# Side-chain replacements in a minibinder against 50S ribosomal protein L7

The target was 50S ribosomal protein L7 from Bacillota.

Target sequence: MMDRALYYLALARKAGFAELGEEPVGAAARAGHARLIVVASDASDHTWRRAKSFVAGTQQQLIRWPYSKDETGMAIGRTSLAVAAITDAGIAKSLVEALGDNRYQAVMAVLEEKAAQLKLRQKEAKAHQRNKRQGKHKPSK

Starting binder sequence: MSEYELTEEERRELERIYREAGDPELAELYDIYRMAKEHPDLSPEVIRRLVRRLREGLEEYREARRRAA

The predicted pose of the binder on its target:
């Protein structure tokens, strides 16, 4: 059974909300899309410093999570993976919540805010969609 | 056909593929979808993308079986 945080990385990848490896993560971060970057527990200091530079001066979040490169890679069908980005705020929030570790509280606070903004926009979009359907009453067949 | 839910027929077919290990990538995607559907905090956009990918994979699976028959 895979740990829940690893499942959220796998979910993000399958839904198209993950970038894998330093170059794709860096590209996502430059575009402002890397809601959360995770760095494997045994990734090099160079990798960690590079990940910090990706988010410097932005609200994009970064953690070193408790899974090795091998464990991180296995979650997404690779031999090894040192760094990944999650580009969806809801998945990112759920991932950090699943880790359940107080060391991530500052990161969690930002992700909670971003996920709440996403939910509000989705609720407003559903309300508009429902109003359109009610306002466009079709005759019964 | 809902963008957010598999039909009963689709679900039954994916369950069979999962049990038979007929398409390991599709089976993995189906397992992820089941986990996501049970999670209360995931956005509808996540679910919609998973359903879309499952339908694409299911169509490819069906085509492969037709050519093998």

All structures and binding changes described here came from a computational model assessing predicted interfaces, and none was measured.

## Leucine in place of Glu28 and proline in place of Leu42

Leucine in place of Glu28 in the binder's second helix, with proline in place of Leu42 in the following loop, was predicted to be harmful. Glu28 had formed a salt bridge with target Lys14, and Leu42 had rested against target Ile91. The variant could not be placed reliably on the target, and either replacement could have been responsible.

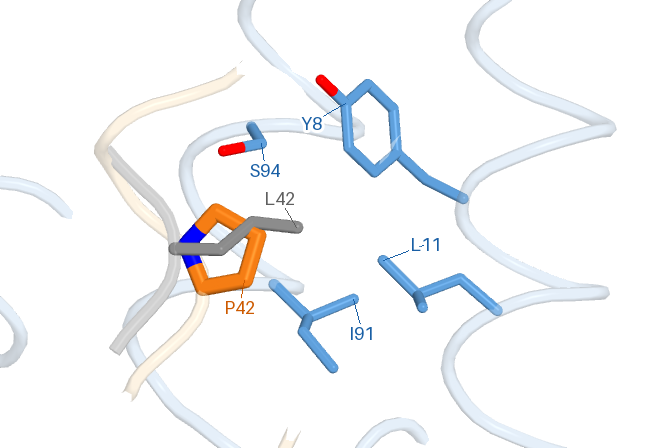
Proline (orange) in place of binder Leu42 (gray), with target Tyr8, Leu11, Ile91 and Ser94 in blue. The close-ups each come from a single predicted structure, whose polar contacts are dashed; the text follows the consensus of the predictions, so the two can differ.

## Isoleucine in place of Glu25

Predicted affinity was lower with isoleucine in place of Glu25. This second-helix glutamate had made no consistent contact with the target, yet the variant's binding position was uncertain. The contacts did not explain the result.

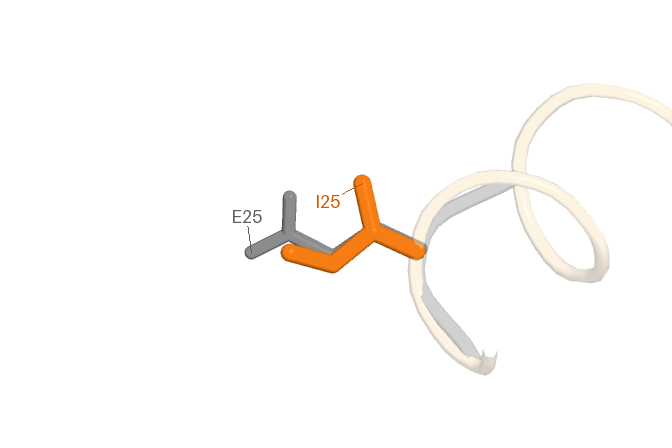
Isoleucine in place of binder Glu25, overlaid on the earlier design's pose, with no target residue near enough to draw.

## Aspartate in place of Glu28

Aspartate in place of Glu28 lowered predicted affinity. No dependable arrangement of the complex emerged. Aspartate keeps the negative charge but is one carbon shorter, so it may have reached target Lys14 less easily.

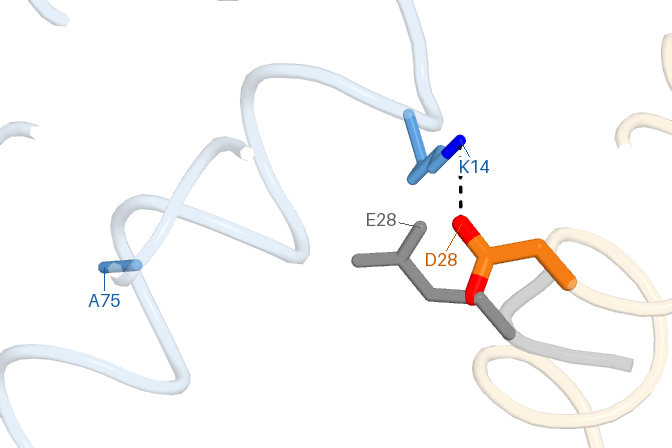
Aspartate in place of binder Glu28, with target Lys14 and Ala75.

## Leucine in place of Arg49

In the binder's third helix, leucine in place of Arg49 was predicted to be harmful. Arginine had hydrogen-bonded to the backbone of target Ala15 and Gly16 while lying against Ala15 and Phe17. A leucine side chain cannot make those bonds, which may be why the model could not settle on a binding position.

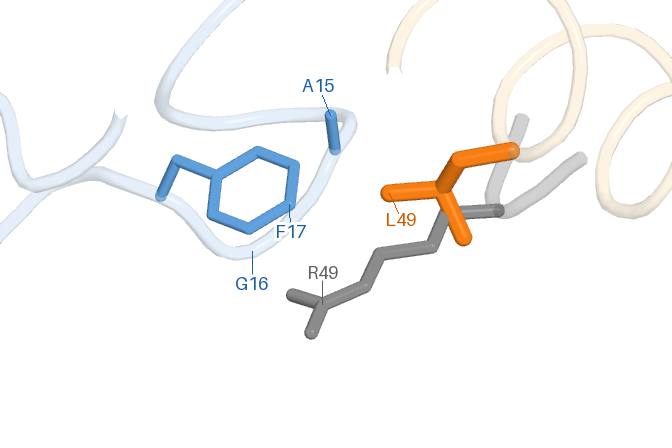
Leucine in place of binder Arg49, with target Ala15, Gly16 and Phe17.

## Tryptophan in place of Ala36

The variant with tryptophan in place of Ala36, in the second helix, had lower predicted affinity. Alanine had only grazed target Leu11, and with tryptophan the complex was poorly defined. There was probably too little room for the large ring system.

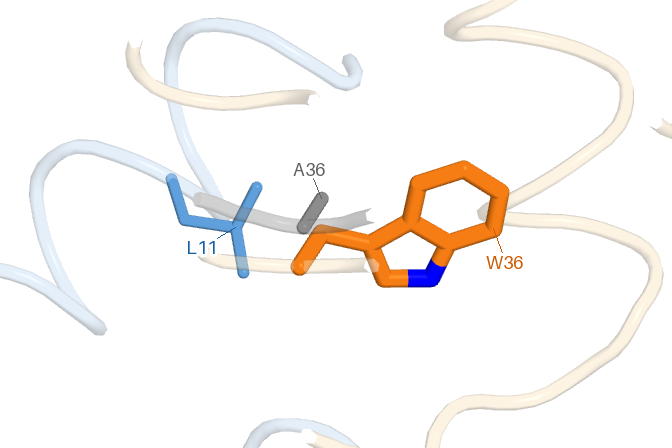
Tryptophan in place of binder Ala36, with target Leu11.

## Tyrosine in place of Arg49

Tyrosine in place of Arg49 was predicted to be harmful. The variant's placement was too doubtful to reveal new contacts. Tyrosine can donate a hydrogen bond, but its rigid ring and single hydroxyl probably could not reproduce arginine's hold on the backbone of target Ala15 and Gly16.

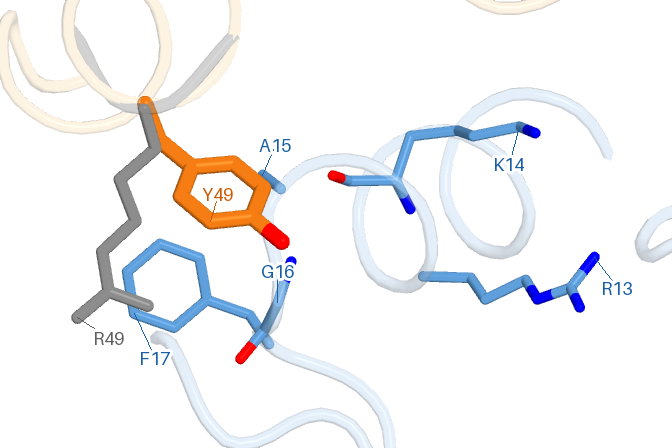
Tyrosine in place of binder Arg49, overlaid on the earlier design's pose, with target Arg13 through Phe17.

## Isoleucine in place of Leu42

Predicted affinity was much higher with isoleucine in place of Leu42. This loop residue kept its contact with target Ile91 and added target Leu11, which binder Leu50 now also reached. Isoleucine branches closer to the backbone than leucine, and that shape apparently suited this hydrophobic patch better. The gain came despite the loss of the salt bridge between binder Glu28 and target Lys14. Ile42 was carried forward in the best design so far.

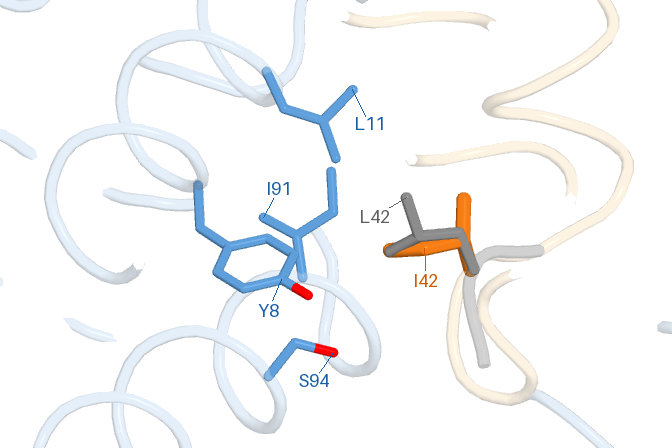
Isoleucine in place of binder Leu42, with target Tyr8, Leu11, Ile91 and Ser94.

## Phenylalanine in place of Met35

Phenylalanine in place of Met35, in the second helix, was predicted to be harmful. Methionine had touched target Arg4, Tyr7 and Tyr8, whereas the ring met only the two tyrosines. Packing also disappeared between binder His39 and target Tyr8, and between binder Asp41 and target Lys93. The stiffer side chain may have fitted poorly alongside the histidine-bearing loop.

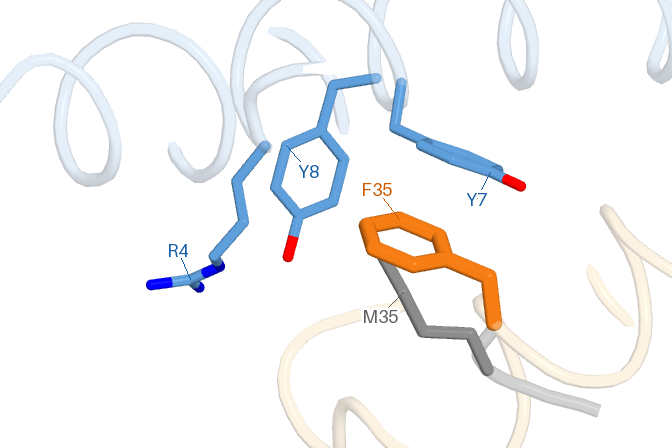
Phenylalanine in place of binder Met35, with target Arg4, Tyr7 and Tyr8.

## Valine in place of Ile32

With valine in place of Ile32, also in the second helix, predicted affinity was lower. Valine still met target Leu11 and Lys14 but exchanged Ala10 for Tyr7, and binder Asp41 lost its salt bridge to target Lys119. The smaller side chain probably filled the site less well and may have altered how the binder sat.

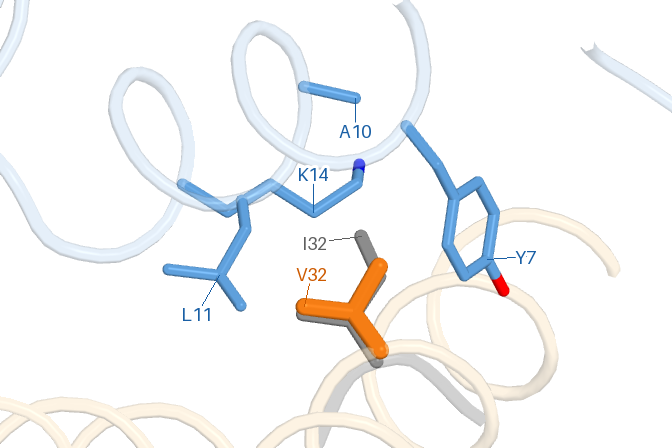
Valine in place of binder Ile32, with target Tyr7, Ala10, Leu11 and Lys14.

## Tryptophan in place of Leu50

Tryptophan in place of Leu50, in the third helix, was predicted to be very harmful. Leucine had nestled among target Leu11, Lys14 and Ala15. The variant yielded no trustworthy complex, plausibly because tryptophan crowded an already occupied space.

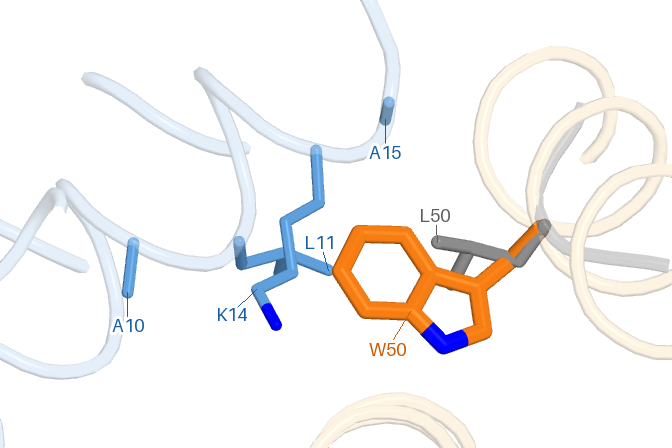
Tryptophan in place of binder Leu50, with target Ala10, Leu11, Lys14 and Ala15.

## Arginine in place of Glu28

Arginine in place of Glu28 gave much lower predicted affinity. In the best design so far, glutamate had only brushed target Lys14. Arginine found no lasting partner, and binder Ile32 lost its contact with that lysine. Repulsion between the two positive charges was a likely cause, suggesting that charge mattered here even without close contact.

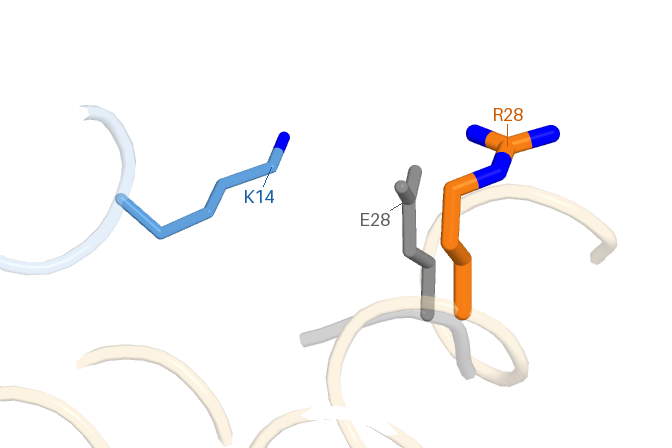
Arginine in place of binder Glu28, with target Lys14.

## Phenylalanine in place of Met35 and glutamate in place of His39

Together, phenylalanine in place of Met35 and glutamate in place of His39 were predicted to be helpful. In the loop, glutamate preserved histidine's hydrogen bond and packing with target Tyr8 and added a salt bridge to target Arg4. Binder Phe35 lay against target Tyr7 and Tyr8. Elsewhere, binder Glu28 regained its salt bridge to target Lys14 and binder Ile42 reached target Tyr8, although binder Asp41 stopped packing against target Lys93.

Since Phe35 alone had been unfavorable, Glu39 appeared to make the difference, at least beside phenylalanine. Both replacements were carried forward.

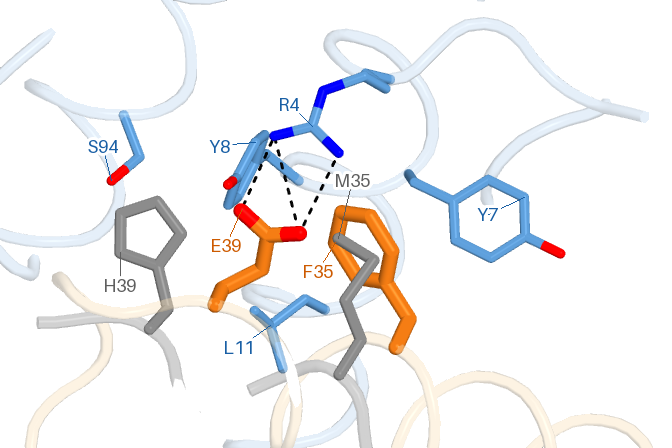
Phenylalanine and glutamate in place of binder Met35 and His39, with target Arg4, Tyr7, Tyr8, Leu11 and Ser94.

## Asparagine in place of Glu39

Predicted affinity was higher with asparagine in place of Glu39. Asparagine gave up the salt bridge to target Arg4 and the packing against Tyr8, but hydrogen-bonded to both target Tyr8 and Ser94. A short amide, able to donate and accept hydrogen bonds, may have fitted better between those two residues. Binder Phe35 now touched target Arg4, while binder Arg53 came near the similarly charged target Lys14. Asn39 joined Phe35 and Ile42 in the best design so far.

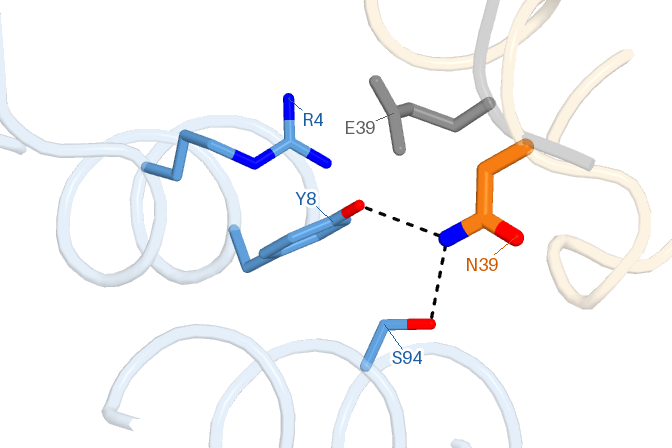
Asparagine in place of binder Glu39, with target Arg4, Tyr8 and Ser94.

## Glutamate in place of Asn39 and valine in place of Arg49

Combining glutamate in place of Asn39 with valine in place of Arg49 was predicted to be very harmful. Glutamate recovered its salt bridge to target Arg4 but lacked the bond to Ser94. Valine touched only target Ala15, losing Phe17 and the backbone hydrogen bonds. The drop exceeded the earlier difference between glutamate and asparagine, suggesting that valine added a cost of its own.

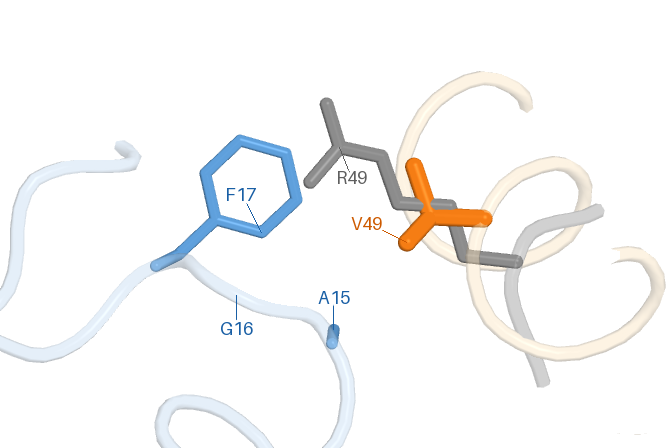
Valine in place of binder Arg49, with target Ala15, Gly16 and Phe17.

## Leucines in place of Pro40 and Glu45

Leucines in place of Pro40 in the loop and Glu45 in the third helix left predicted affinity much lower. Proline's faint contact with target Lys119 vanished, while binder Leu45 packed against target Phe17, which glutamate had only skimmed. These small contact changes did not explain the drop. Proline may have helped shape the loop, but neither replacement was tested alone.

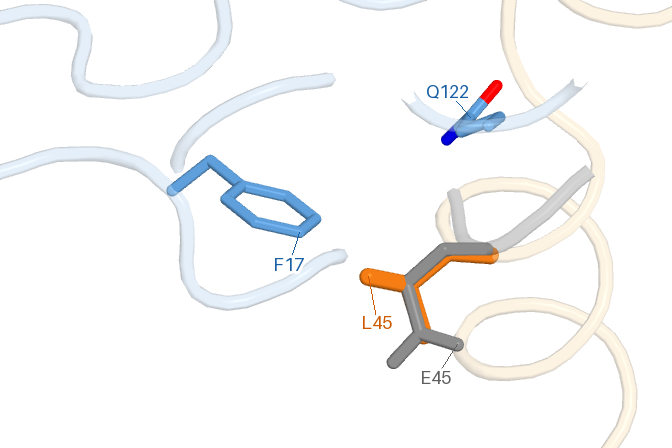
Leucine in place of binder Glu45, with target Phe17 and Gln122.

## Glutamate in place of Leu29

In the second helix, glutamate in place of Leu29 was predicted to be very harmful. Leucine had leaned on target Lys14, and although glutamate offered an opposite charge, the variant had no well-defined binding position. The lysine's hydrocarbon stem may have needed a nonpolar neighbor here.

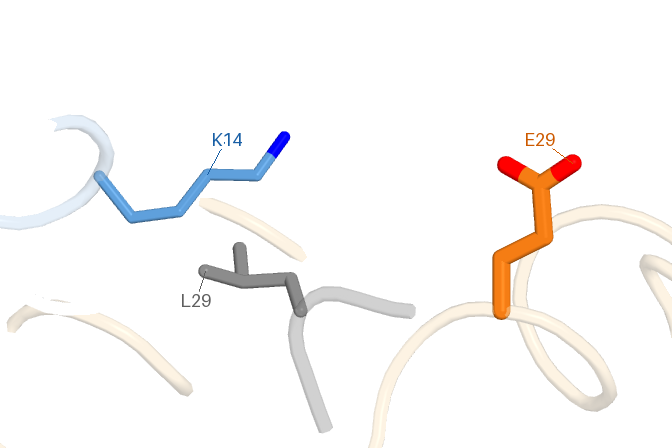
Glutamate in place of binder Leu29, overlaid on the earlier design's pose, with target Lys14.

## Threonine in place of Leu29 and tryptophan in place of Asp41

Predicted affinity was far lower with threonine in place of Leu29 and tryptophan in place of Asp41. The pair removed both the leucine beside target Lys14 and the loop charge that had formed salt bridges with target Lys93 and Lys119. The resulting complex was unreliable, and the two effects could not be separated.

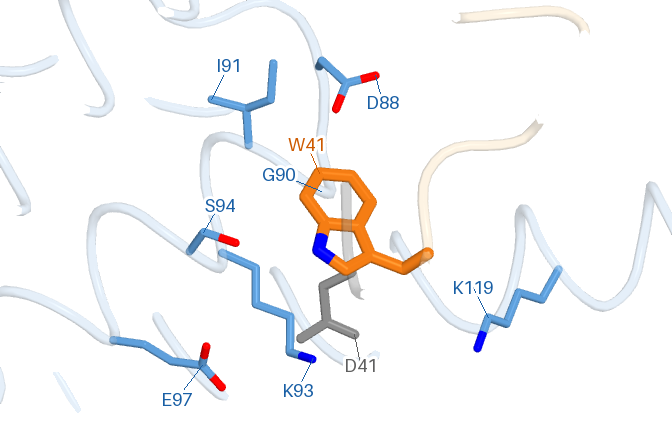
Tryptophan in place of binder Asp41, with target residues including Ile91, Lys93, Glu97 and Lys119.

## Serine in place of Ile42 and tryptophan in place of Arg49

Serine in place of Ile42, with tryptophan in place of Arg49, was predicted to be very harmful. The model could not position this variant with confidence. Small, polar serine probably could not cover target Leu11 and Ile91, and tryptophan was unlikely to match arginine's bonds to the target backbone. Either or both could have caused the drop.

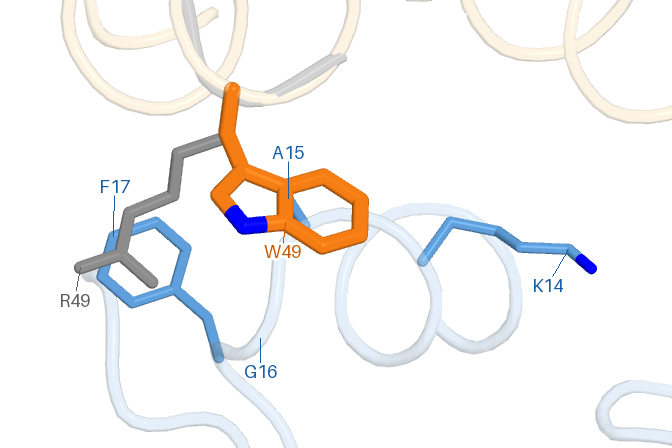
Tryptophan in place of binder Arg49, overlaid on the earlier design's pose, with target Lys14 through Phe17.

## The final design

The best design overall carried phenylalanine in place of Met35, asparagine in place of His39 and isoleucine in place of Leu42. Its predicted affinity was much higher than the starting design's, and its interface was modelled with confidence.

Final binder sequence: MSEYELTEEERRELERIYREAGDPELAELYDIYRFAKENPDISPEVIRRLVRRLREGLEEYREARRRAA

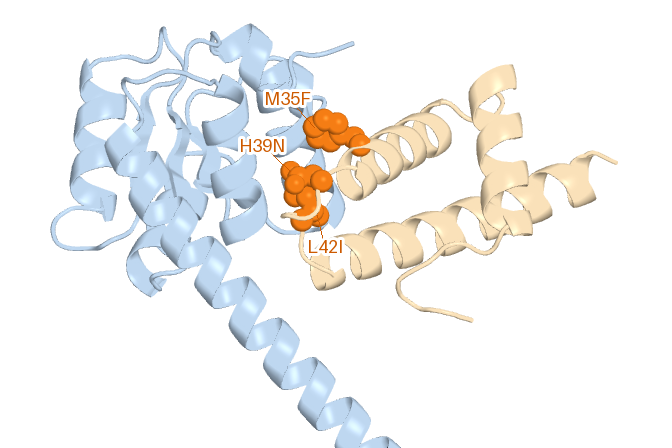
The whole final complex, with the target in pale blue, the binder in pale orange and the side chains that differ from the start as orange spheres.

## What this target wants from a binder

The predictions favored closely fitted aliphatic side chains around target Leu11 and Ile91, supplied by binder Ile32, Ala36, Ile42, Val46 and Leu50. Shape appeared to matter, since isoleucine in place of Leu42 gave the largest predicted gain. Valine at binder position 32 and tryptophan at 36 or 50 were disfavored, while Val46 was never varied.

Near target Tyr8 and Ser94, the preferred residue at binder position 39 was asparagine, which hydrogen-bonded to both. Binder Phe35 covered target Arg4, Tyr7 and Tyr8, but it was disfavored beside His39 and was never compared with methionine beside Asn39.

Around target Lys14, the predictions favored glutamate at binder position 28 and nonpolar leucine at 29. They argued against a shorter acid or a positive charge at 28, and against glutamate at 29. Binder Asp41 paired with target Lys93 and Lys119, and binder Arg53 bonded to the backbone of target Lys14, although neither contribution was isolated.

At binder position 49, the predictions favored keeping arginine, whose long side chain donated hydrogen bonds to the backbone of target Ala15 and Gly16. Every variant with an aliphatic or aromatic replacement there had lower predicted affinity.